The starting design was a 68-residue minibinder of three helices, modelled with its second and third helices lying against a mostly helical face of the target, the ribonuclease VapC from Haemophilus influenzae. All structures and outcomes here reflect a computer's prediction of the interface, and none was measured in a laboratory.

Target sequence: MLKYMLDTNIVIYVIKRRPLEILSRFNQNAGKMCVSSITVAELYYGAEKSEYPERNIAVIEDFLSRLTILDYQPKHAAHFGNIKAELSKQGKLIGENDIHIAAHARSEGLILVSNNLREFERVIALRTENWV

Starting binder sequence: MDDEERERKKREARRLYQELVEKAEEDGEGAFSRWIIDQLAKLMEELDDMDDEELEKLIRAMKELRDQ

Predicted structure:
């Protein structure tokens, strides 16, 4: 049963920096972790614009093969509209894809795992954790 | 740490790594078991070049994994 959604920033951090702190978390939570298809799109973009696209795509695909990828659907988009409108009223918009990912996690009742919780603290009713 | 203690810690790290490899092979594995072993293998190649803090962090991480 899924419990956690990893955001794009923590996935990139894990791949690039190989933090020792994450290893026990991933081991304990194997089978309970997912990413949004929005994160997958961001990872492919980062790889395609990089100096070594083919190499970086292979690294990303190996990592992604070990967890569930959730499709972004209209029910998640309803949460996006709500979150974006609320953040806009506060003059505190965050990155567009971060809003989609927050919406995806919240609508699925998942805990969003990120190494940059300040971006997500403004999203009402979103549970978050930092594993690094 | 002094050279003798450092060599003891490197031996401990090698022993812990081997224990984790054997555990992963026996348990027939969570999705991240092989990925974790691969990350540790790269660090083990650099063991002689680690400073004291890095070596101690590695040992603590492997002990935590073993105890899960």
């Amino acid at each position: 049963m899924l419990k956690y959604m990893l955001d794009t920033n923590i996935v990139i951090y894990v791949i690039k920096r190989r933090p020792l702190e994450i290893l026990s978390r991933f081991n304990q939570n194997a089978g309970k972790m997912c990413v949004s298809s929005i994160t997958v799109a961001e990872l492919y973009y980062g790889a395609e614009k990089s100096e070594y696209p083919e190499r970086n795509i292979a690294v990303i695909e190996d990592f992604l093969s070990r967890l569930t990828i959730l499709d972004y659907q209209p029910k998640h988009a309803a949460h996006f509209g709500n979150i974006k409108a609320e953040l806009s009223k506060q003059g505190k918009l965050i990155g567009e894809n971060d809003i989609h990912i927050a919406a995806h996690a919240r609508s699925e009742g998942l805990i969003l795992v990120s190494n940059n919780l300040r971006e997500f603290e403004r999203v009402i009713a979103l549970r978050t954790e930092n594993w690094v | 740490m002094d050279d003798e203690e450092r060599e003891r810690k490197k031996r401990e790290a090698r022993r812990l790594y081997q224990e984790l490899v054997e555990k992963a092979e026996e348990d027939g594995e969570g999705a991240f078991s092989r990925w974790i072993i691969d990350q540790l293998a790269k660090l083990m190649e650099e063991l002689d070049d680690m400073d004291d803090e890095e070596l101690e962090k590695l040992i603590r991480a492997m002990k935590e994994l073993r105890d899960q």

On the binder's second helix, Phe32 and Trp35 sat in a hydrophobic patch around the target's Phe26 and Phe63, next to its Arg66. The third helix ran past the target's Leu20, Leu23 and Ser24, and the terminal Gln68 reached its Asn27 and Gln28. Each step was compared with the parent sequence, meaning the best design up to that point.

The first step combined Ile36Val, Glu64Tyr and Leu65Lys, and the variant was predicted to bind far less strongly than the parent sequence. Ile36 and Leu65 had both rested on the target's Leu23 and Asn27, while Glu64 had hydrogen-bonded to its Ser24. The variant could not be placed reliably. Putting a charged lysine against Leu23 may have been costly, but the three substitutions could not be separated.

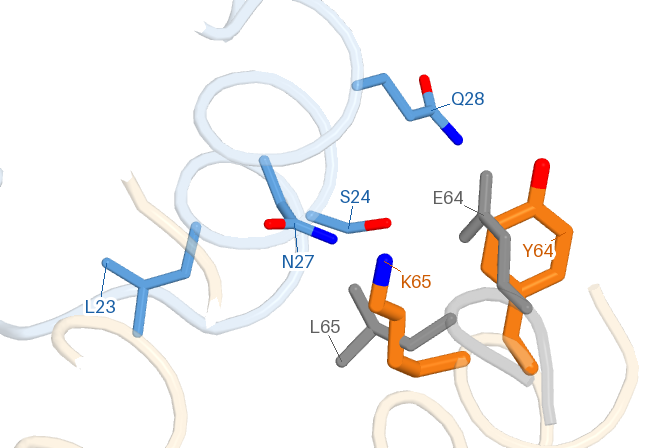
Leu65Lys and Glu64Tyr beside the target's Leu23, Ser24, Asn27 and Gln28, with old side chains in gray, new ones in orange and target residues in blue. These views use one predicted model apiece and draw its polar contacts as dashes; only those that persist from model to model count as bonds in the text.

When Lys42Glu, Leu65Ile and Asp67Ala were introduced, the modelled complex was weaker. Lys42 had faced the target's Arg18, positive against positive, and glutamate turned that into a salt bridge. Ile65, however, lost the leucine's contact with the target's Asn27, and position 67 made no lasting contact in either form. A favorable charge pair evidently did not guarantee a better design.

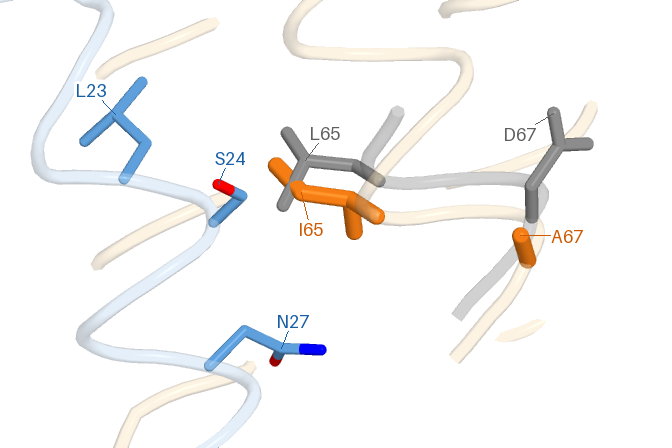
Leu65Ile and Asp67Ala near the target's Leu23, Ser24 and Asn27.

Predicted binding after Ile36Val alone was reduced. Valine is one carbon shorter than isoleucine, and it only grazed the target's Leu23 and Asn27. The binder's Ser33 and Gln39 picked up contacts with those residues, apparently too little to compensate in this parent sequence.

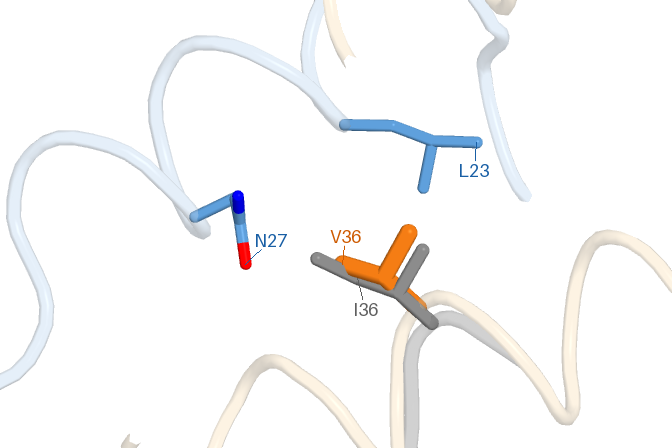
Ile36Val beside the target's Leu23 and Asn27.

The Ala31Pro variant was expected to bind less strongly than the parent sequence. Proline kept both the backbone hydrogen bond and the packing with the target's Arg66, and it also touched the target's Ala30. These contacts did not account for the decline.

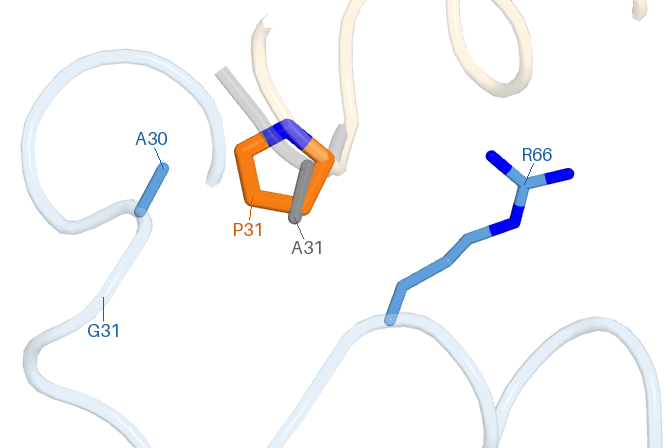
Ala31Pro with the target's Ala30, Gly31 and Arg66.

With Ala31Ser, Phe32Tyr and Ile36Asp together, the computed complex was far weaker, and no dependable binding position emerged. Phe32 had lain among the target's Phe26, Met33, Phe63 and Leu67, and Ile36 against its Leu23. All three replacements were more polar, and the cost of burying hydroxyl groups or a carboxylate on this oily surface was a plausible cause.

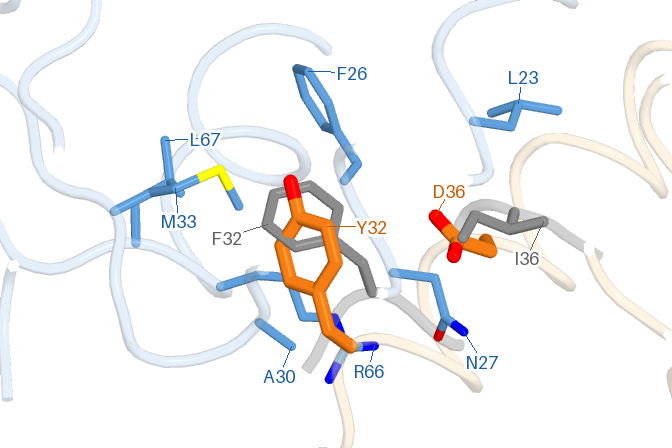
Phe32Tyr and Ile36Asp among the target's Leu23, Phe26, Asn27, Ala30, Met33, Arg66 and Leu67.

Modelled binding after Gln68Val fell sharply. Glutamine had hydrogen-bonded to the target's Asn27 and to the backbone of its Ser24, whereas valine merely brushed Asn27 and Gln28. A short hydrocarbon side chain cannot replace an amide's hydrogen bonds, which probably helped to fasten this end of the binder.

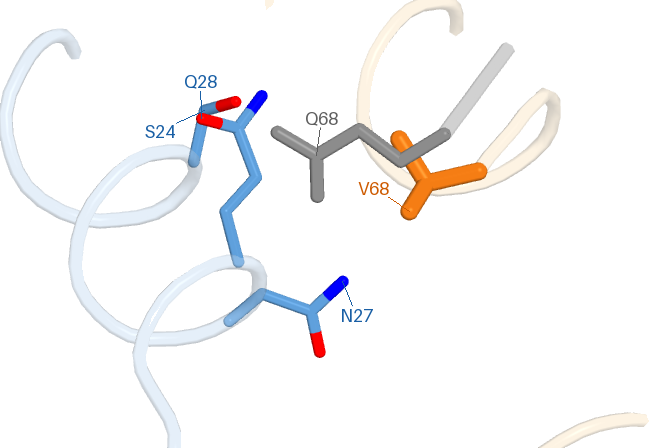
Gln68Val beside the target's Ser24, Asn27 and Gln28.

The variant carrying Phe32Met, Lys42Glu and Ala61Val was predicted to bind more strongly than the parent sequence. The flexible methionine kept the target's Phe26 and Met33, gave up its Phe63, Arg66 and Leu67, and reached its Ala30. Glu42 again paired with the target's Arg18, and Val61 offered a larger nonpolar group to its Leu20. The binder's Ile36 also gained contact with the target's Phe26. No single substitution could claim the gain, and all three passed into the new parent sequence.

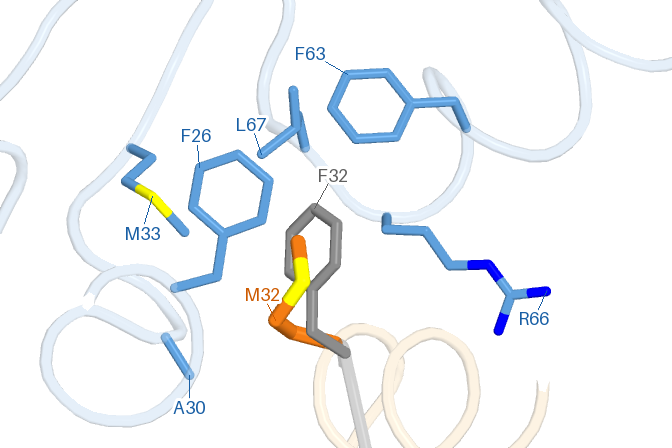
Phe32Met among the target's Phe26, Ala30, Met33, Phe63, Arg66 and Leu67.

When Ala31Lys was introduced, the predicted complex was essentially no different, so alanine stayed. Lysine preserved the packing and the hydrogen bond with the target's Arg66. That bond came from the binder's backbone, which may explain why it survived so different a side chain.

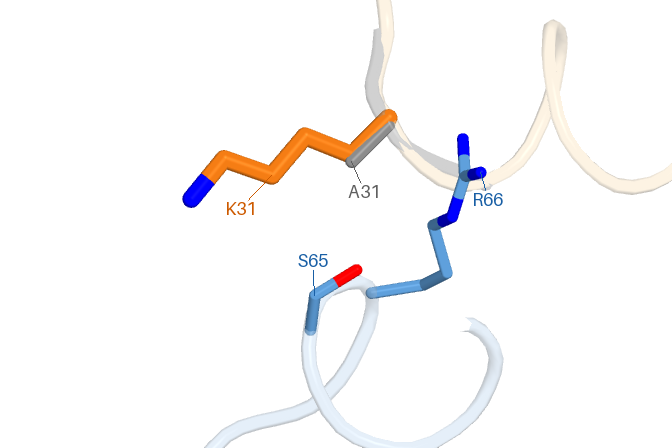
Ala31Lys near the target's Ser65 and Arg66.

Computed binding after Gln68Thr was reduced. Threonine still hydrogen-bonded to the target's Asn27 but lost its Ser24 and Gln28. Polarity seemed to preserve part of the glutamine's role, while the rest probably required its length and amide group.

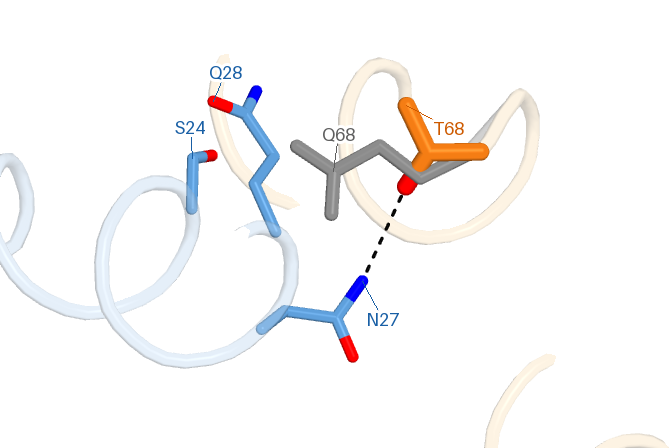
Gln68Thr beside the target's Ser24, Asn27 and Gln28.

The variant with Ala31Gly, Leu58Ile and Gln68Ala was expected to bind less strongly than the parent sequence. Glycine kept the backbone bond to the target's Arg66 but no longer packed against it, and Ile58 stayed on the target's Leu20. Ala68 hardly reached the target's Asn27, in keeping with the earlier losses at this position. The binder's Asp38 also came close to the similarly charged Asp62 of the target.

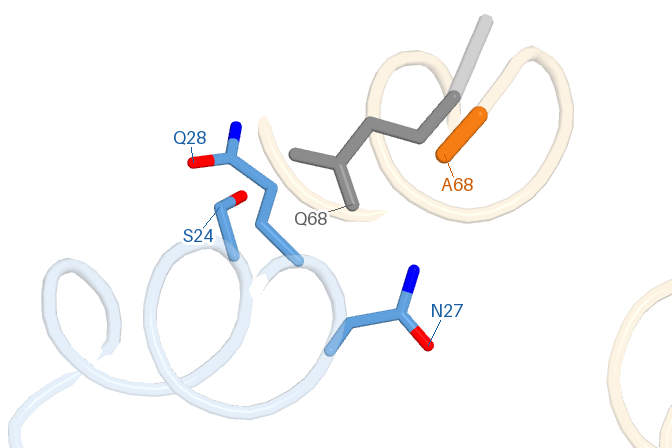
Gln68Ala beside the target's Ser24, Asn27 and Gln28.

When Leu16Ile was introduced, the modelled complex was about as tight as before. Position 16 lay on the first helix, where neither isomer made sustained contact with the target, and leucine was retained.

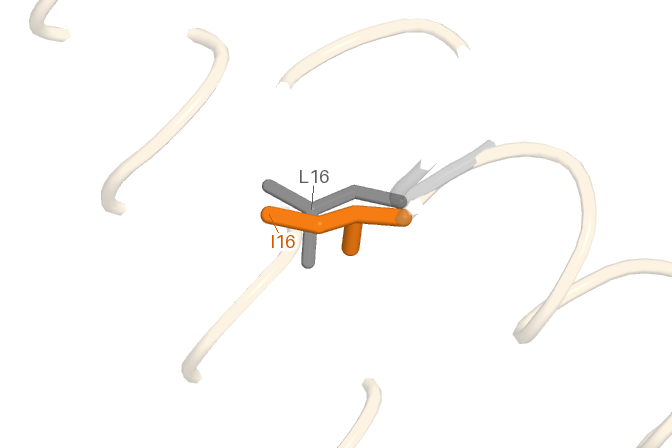
Leu16Ile, with no target residue near enough to be drawn.

Predicted binding after Ile36Arg, Leu40Met and Val61Asn was greatly reduced, and the binder had no reliable placement. The original side chains had covered the target's Phe26, Leu23 and Leu20, respectively. Arginine and asparagine brought charge and polarity to this nonpolar strip, a likely mismatch, although neither was tested alone.

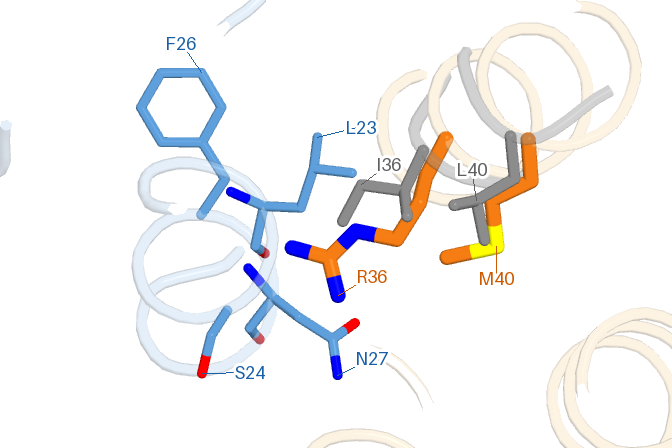
Ile36Arg and Leu40Met near the target's Leu23, Ser24, Phe26 and Asn27, with the variant laid onto the earlier design's pose.

The Glu46Tyr variant was computed to bind about as strongly as the parent sequence and was not adopted. Glu46, on the second helix, had formed a salt bridge with the target's Arg18, while tyrosine found no stable partner. That bridge appeared dispensable, perhaps because the binder's Glu42 already paired with the same arginine.

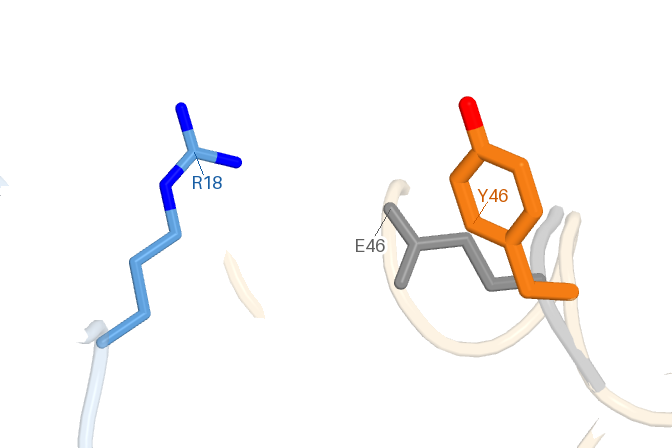
Glu46Tyr near the target's Arg18.

With Met32Val, Glu54Phe and Leu58Phe, the predicted complex was much weaker. Both phenylalanines packed against the target's Leu20, but Val32 lost the methionine's contacts with the target's Phe26, Ala30 and Met33 and only skimmed its Asn27. The binder's Ala31 also let go of the target's Arg66. Valine may have been too short for the patch, or the new rings may have displaced the binder.

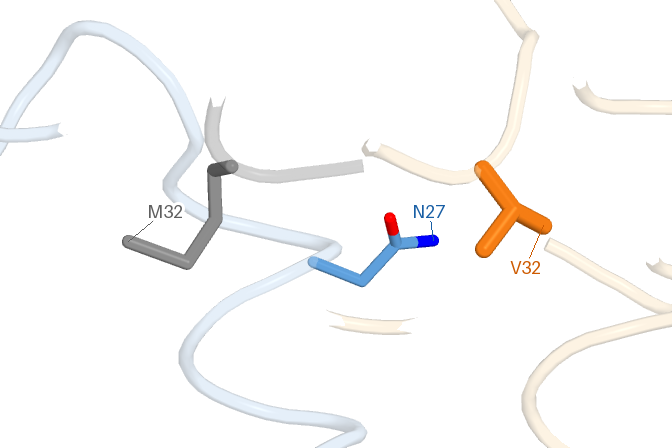
Met32Val near the target's Asn27, with the old binder laid onto the new pose.

Expected binding after Ala31Ile, Asp38Leu and Glu46Met was reduced. Ile31 kept the contacts with the target's Arg66, Leu38 remained at the fringe of that arginine, and Met46 gave up the salt bridge to the target's Arg18. Since losing that bridge had been tolerated before, a likelier explanation lay in the binder's Met32 and Ile36 slipping off the target's Met33 and Phe26, respectively.

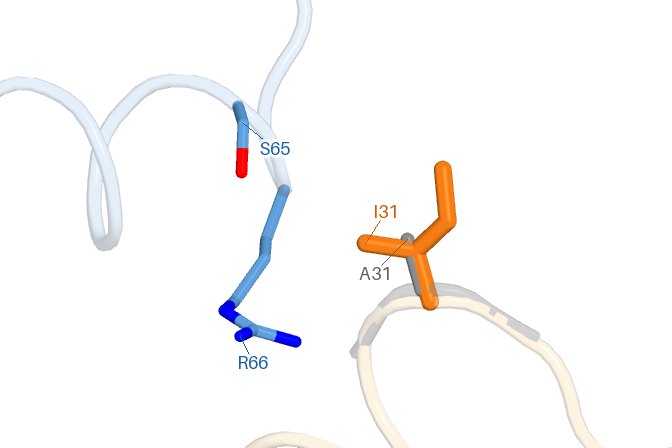
Ala31Ile near the target's Ser65 and Arg66.

The variant combining Ser33Glu, Ile36Val and Asp38Glu was predicted to bind more strongly and became the parent sequence. Glu33 packed against the target's Ala30, where serine had made no regular contact. Glu38, one carbon longer than aspartate, reached a salt bridge with the target's Arg66, though it also lay near the target's negative Asp62. Val36 kept the target's Asn27 but lost its Phe26. Because Ile36Val alone had been unfavorable earlier, the glutamates may have outweighed its cost, or the altered surroundings may have suited it better.

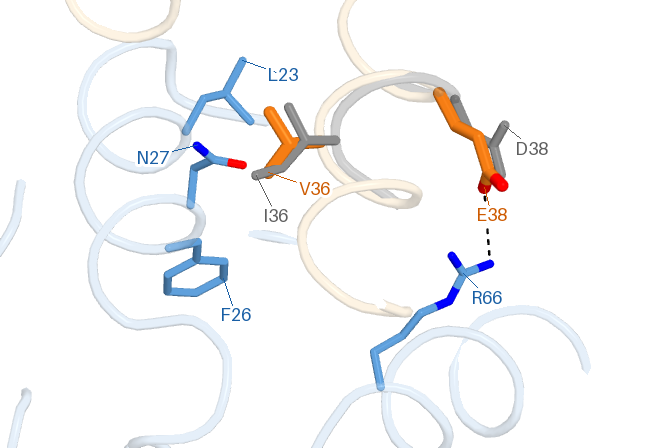
Ile36Val and Asp38Glu with the target's Leu23, Phe26, Asn27 and Arg66.

When Ala31Phe, Trp35Arg and Glu64Arg were introduced, the modelled complex was far weaker, with no trustworthy arrangement of the chains. Trp35 had spanned the target's Val14, Leu23, Phe26, Phe63 and Arg66, and Glu64 had bonded to its Ser24. Exchanging a broad aromatic ring for a positive charge beside Arg66 was the leading suspect, though the step did not isolate it.

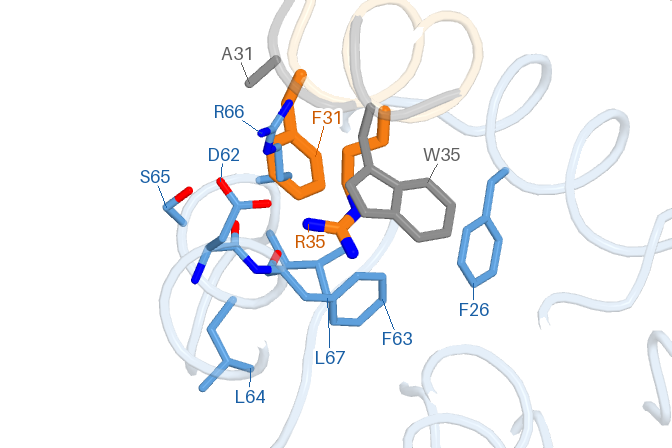
Trp35Arg and Ala31Phe near the target's Phe26 and its stretch from Asp62 to Leu67, with the variant laid onto the earlier design's pose.

Predicted binding after Leu43Phe was improved, and the substitution entered the parent sequence. Phenylalanine touched the same target residues as leucine had, Arg18 and Leu20, and the binder's Val36 now met the target's Leu23. The flat ring probably covered more surface, and aromatic rings also pack well against arginine.

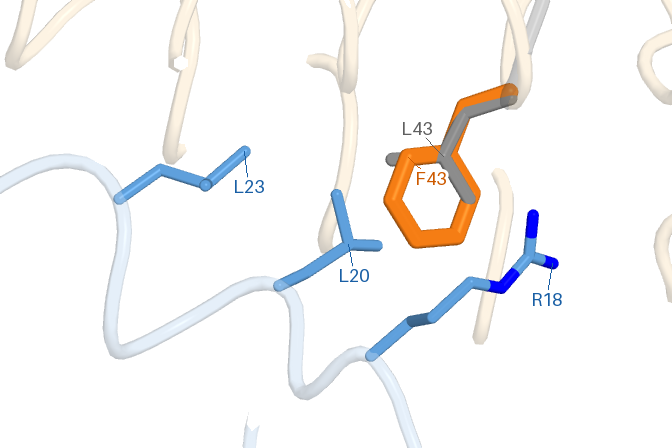
Leu43Phe beside the target's Arg18, Leu20 and Leu23.

The Ala31Pro variant of this parent sequence was expected to bind about equally well, so alanine remained. Proline again kept the backbone bond and packing with the target's Arg66. Its earlier penalty did not recur, suggesting that the effect depended on the surrounding sequence.

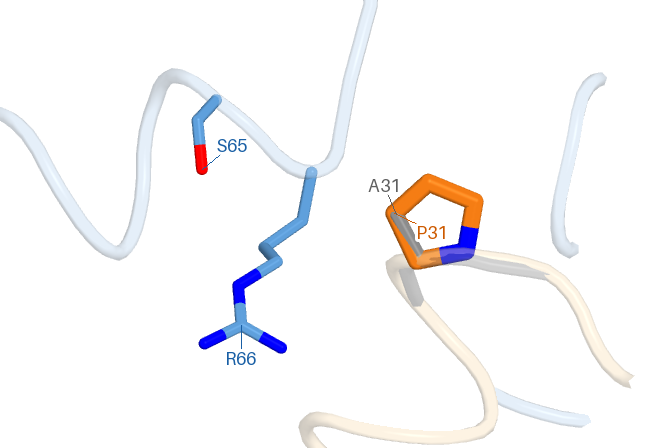
Ala31Pro near the target's Ser65 and Arg66.

The best design therefore carried Phe32Met, Ser33Glu, Ile36Val, Asp38Glu, Lys42Glu, Leu43Phe and Ala61Val. It had a confidently modelled interface and was predicted to bind far better than the starting design.

Final binder sequence: MDDEERERKKREARRLYQELVEKAEEDGEGAMERWVIEQLAEFMEELDDMDDEELEKLIRVMKELRDQ

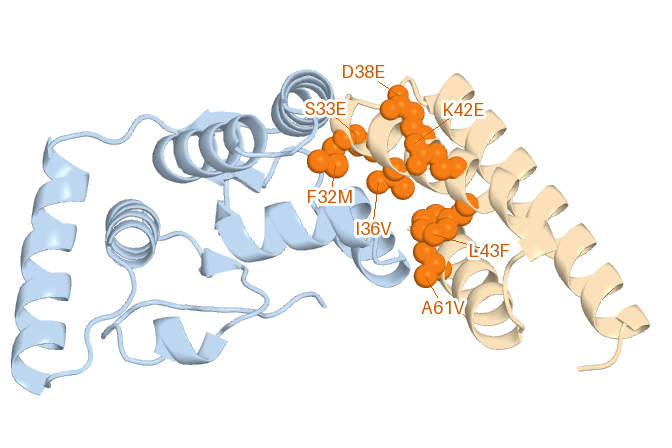
The whole final complex, with the target in pale blue, the binder in pale orange and the side chains that differ from the start as orange spheres.

Overall, the predictions favored a nonpolar center with matched polar edges. On the binder, that meant tryptophan at 35 and a long hydrophobic side chain such as methionine at 32 for the patch around the target's Phe26. It also meant aliphatic side chains at 36, 40, 58 and 61 along the target's Leu23 and Leu20, and phenylalanine at 43 against its Arg18 and Leu20. Glutamates at 38 and 42 complemented the target's Arg66 and Arg18, although both arrived alongside other substitutions. Glutamine at 68, bonding to the target's Ser24, Asn27 and Gln28, outperformed every replacement tried, whereas positions 16, 31 and 46 allowed some variation. The predictions argued against shortening the side chain at 68 and, on the evidence of combined substitutions, against placing charged or polar groups on the target's hydrophobic surface.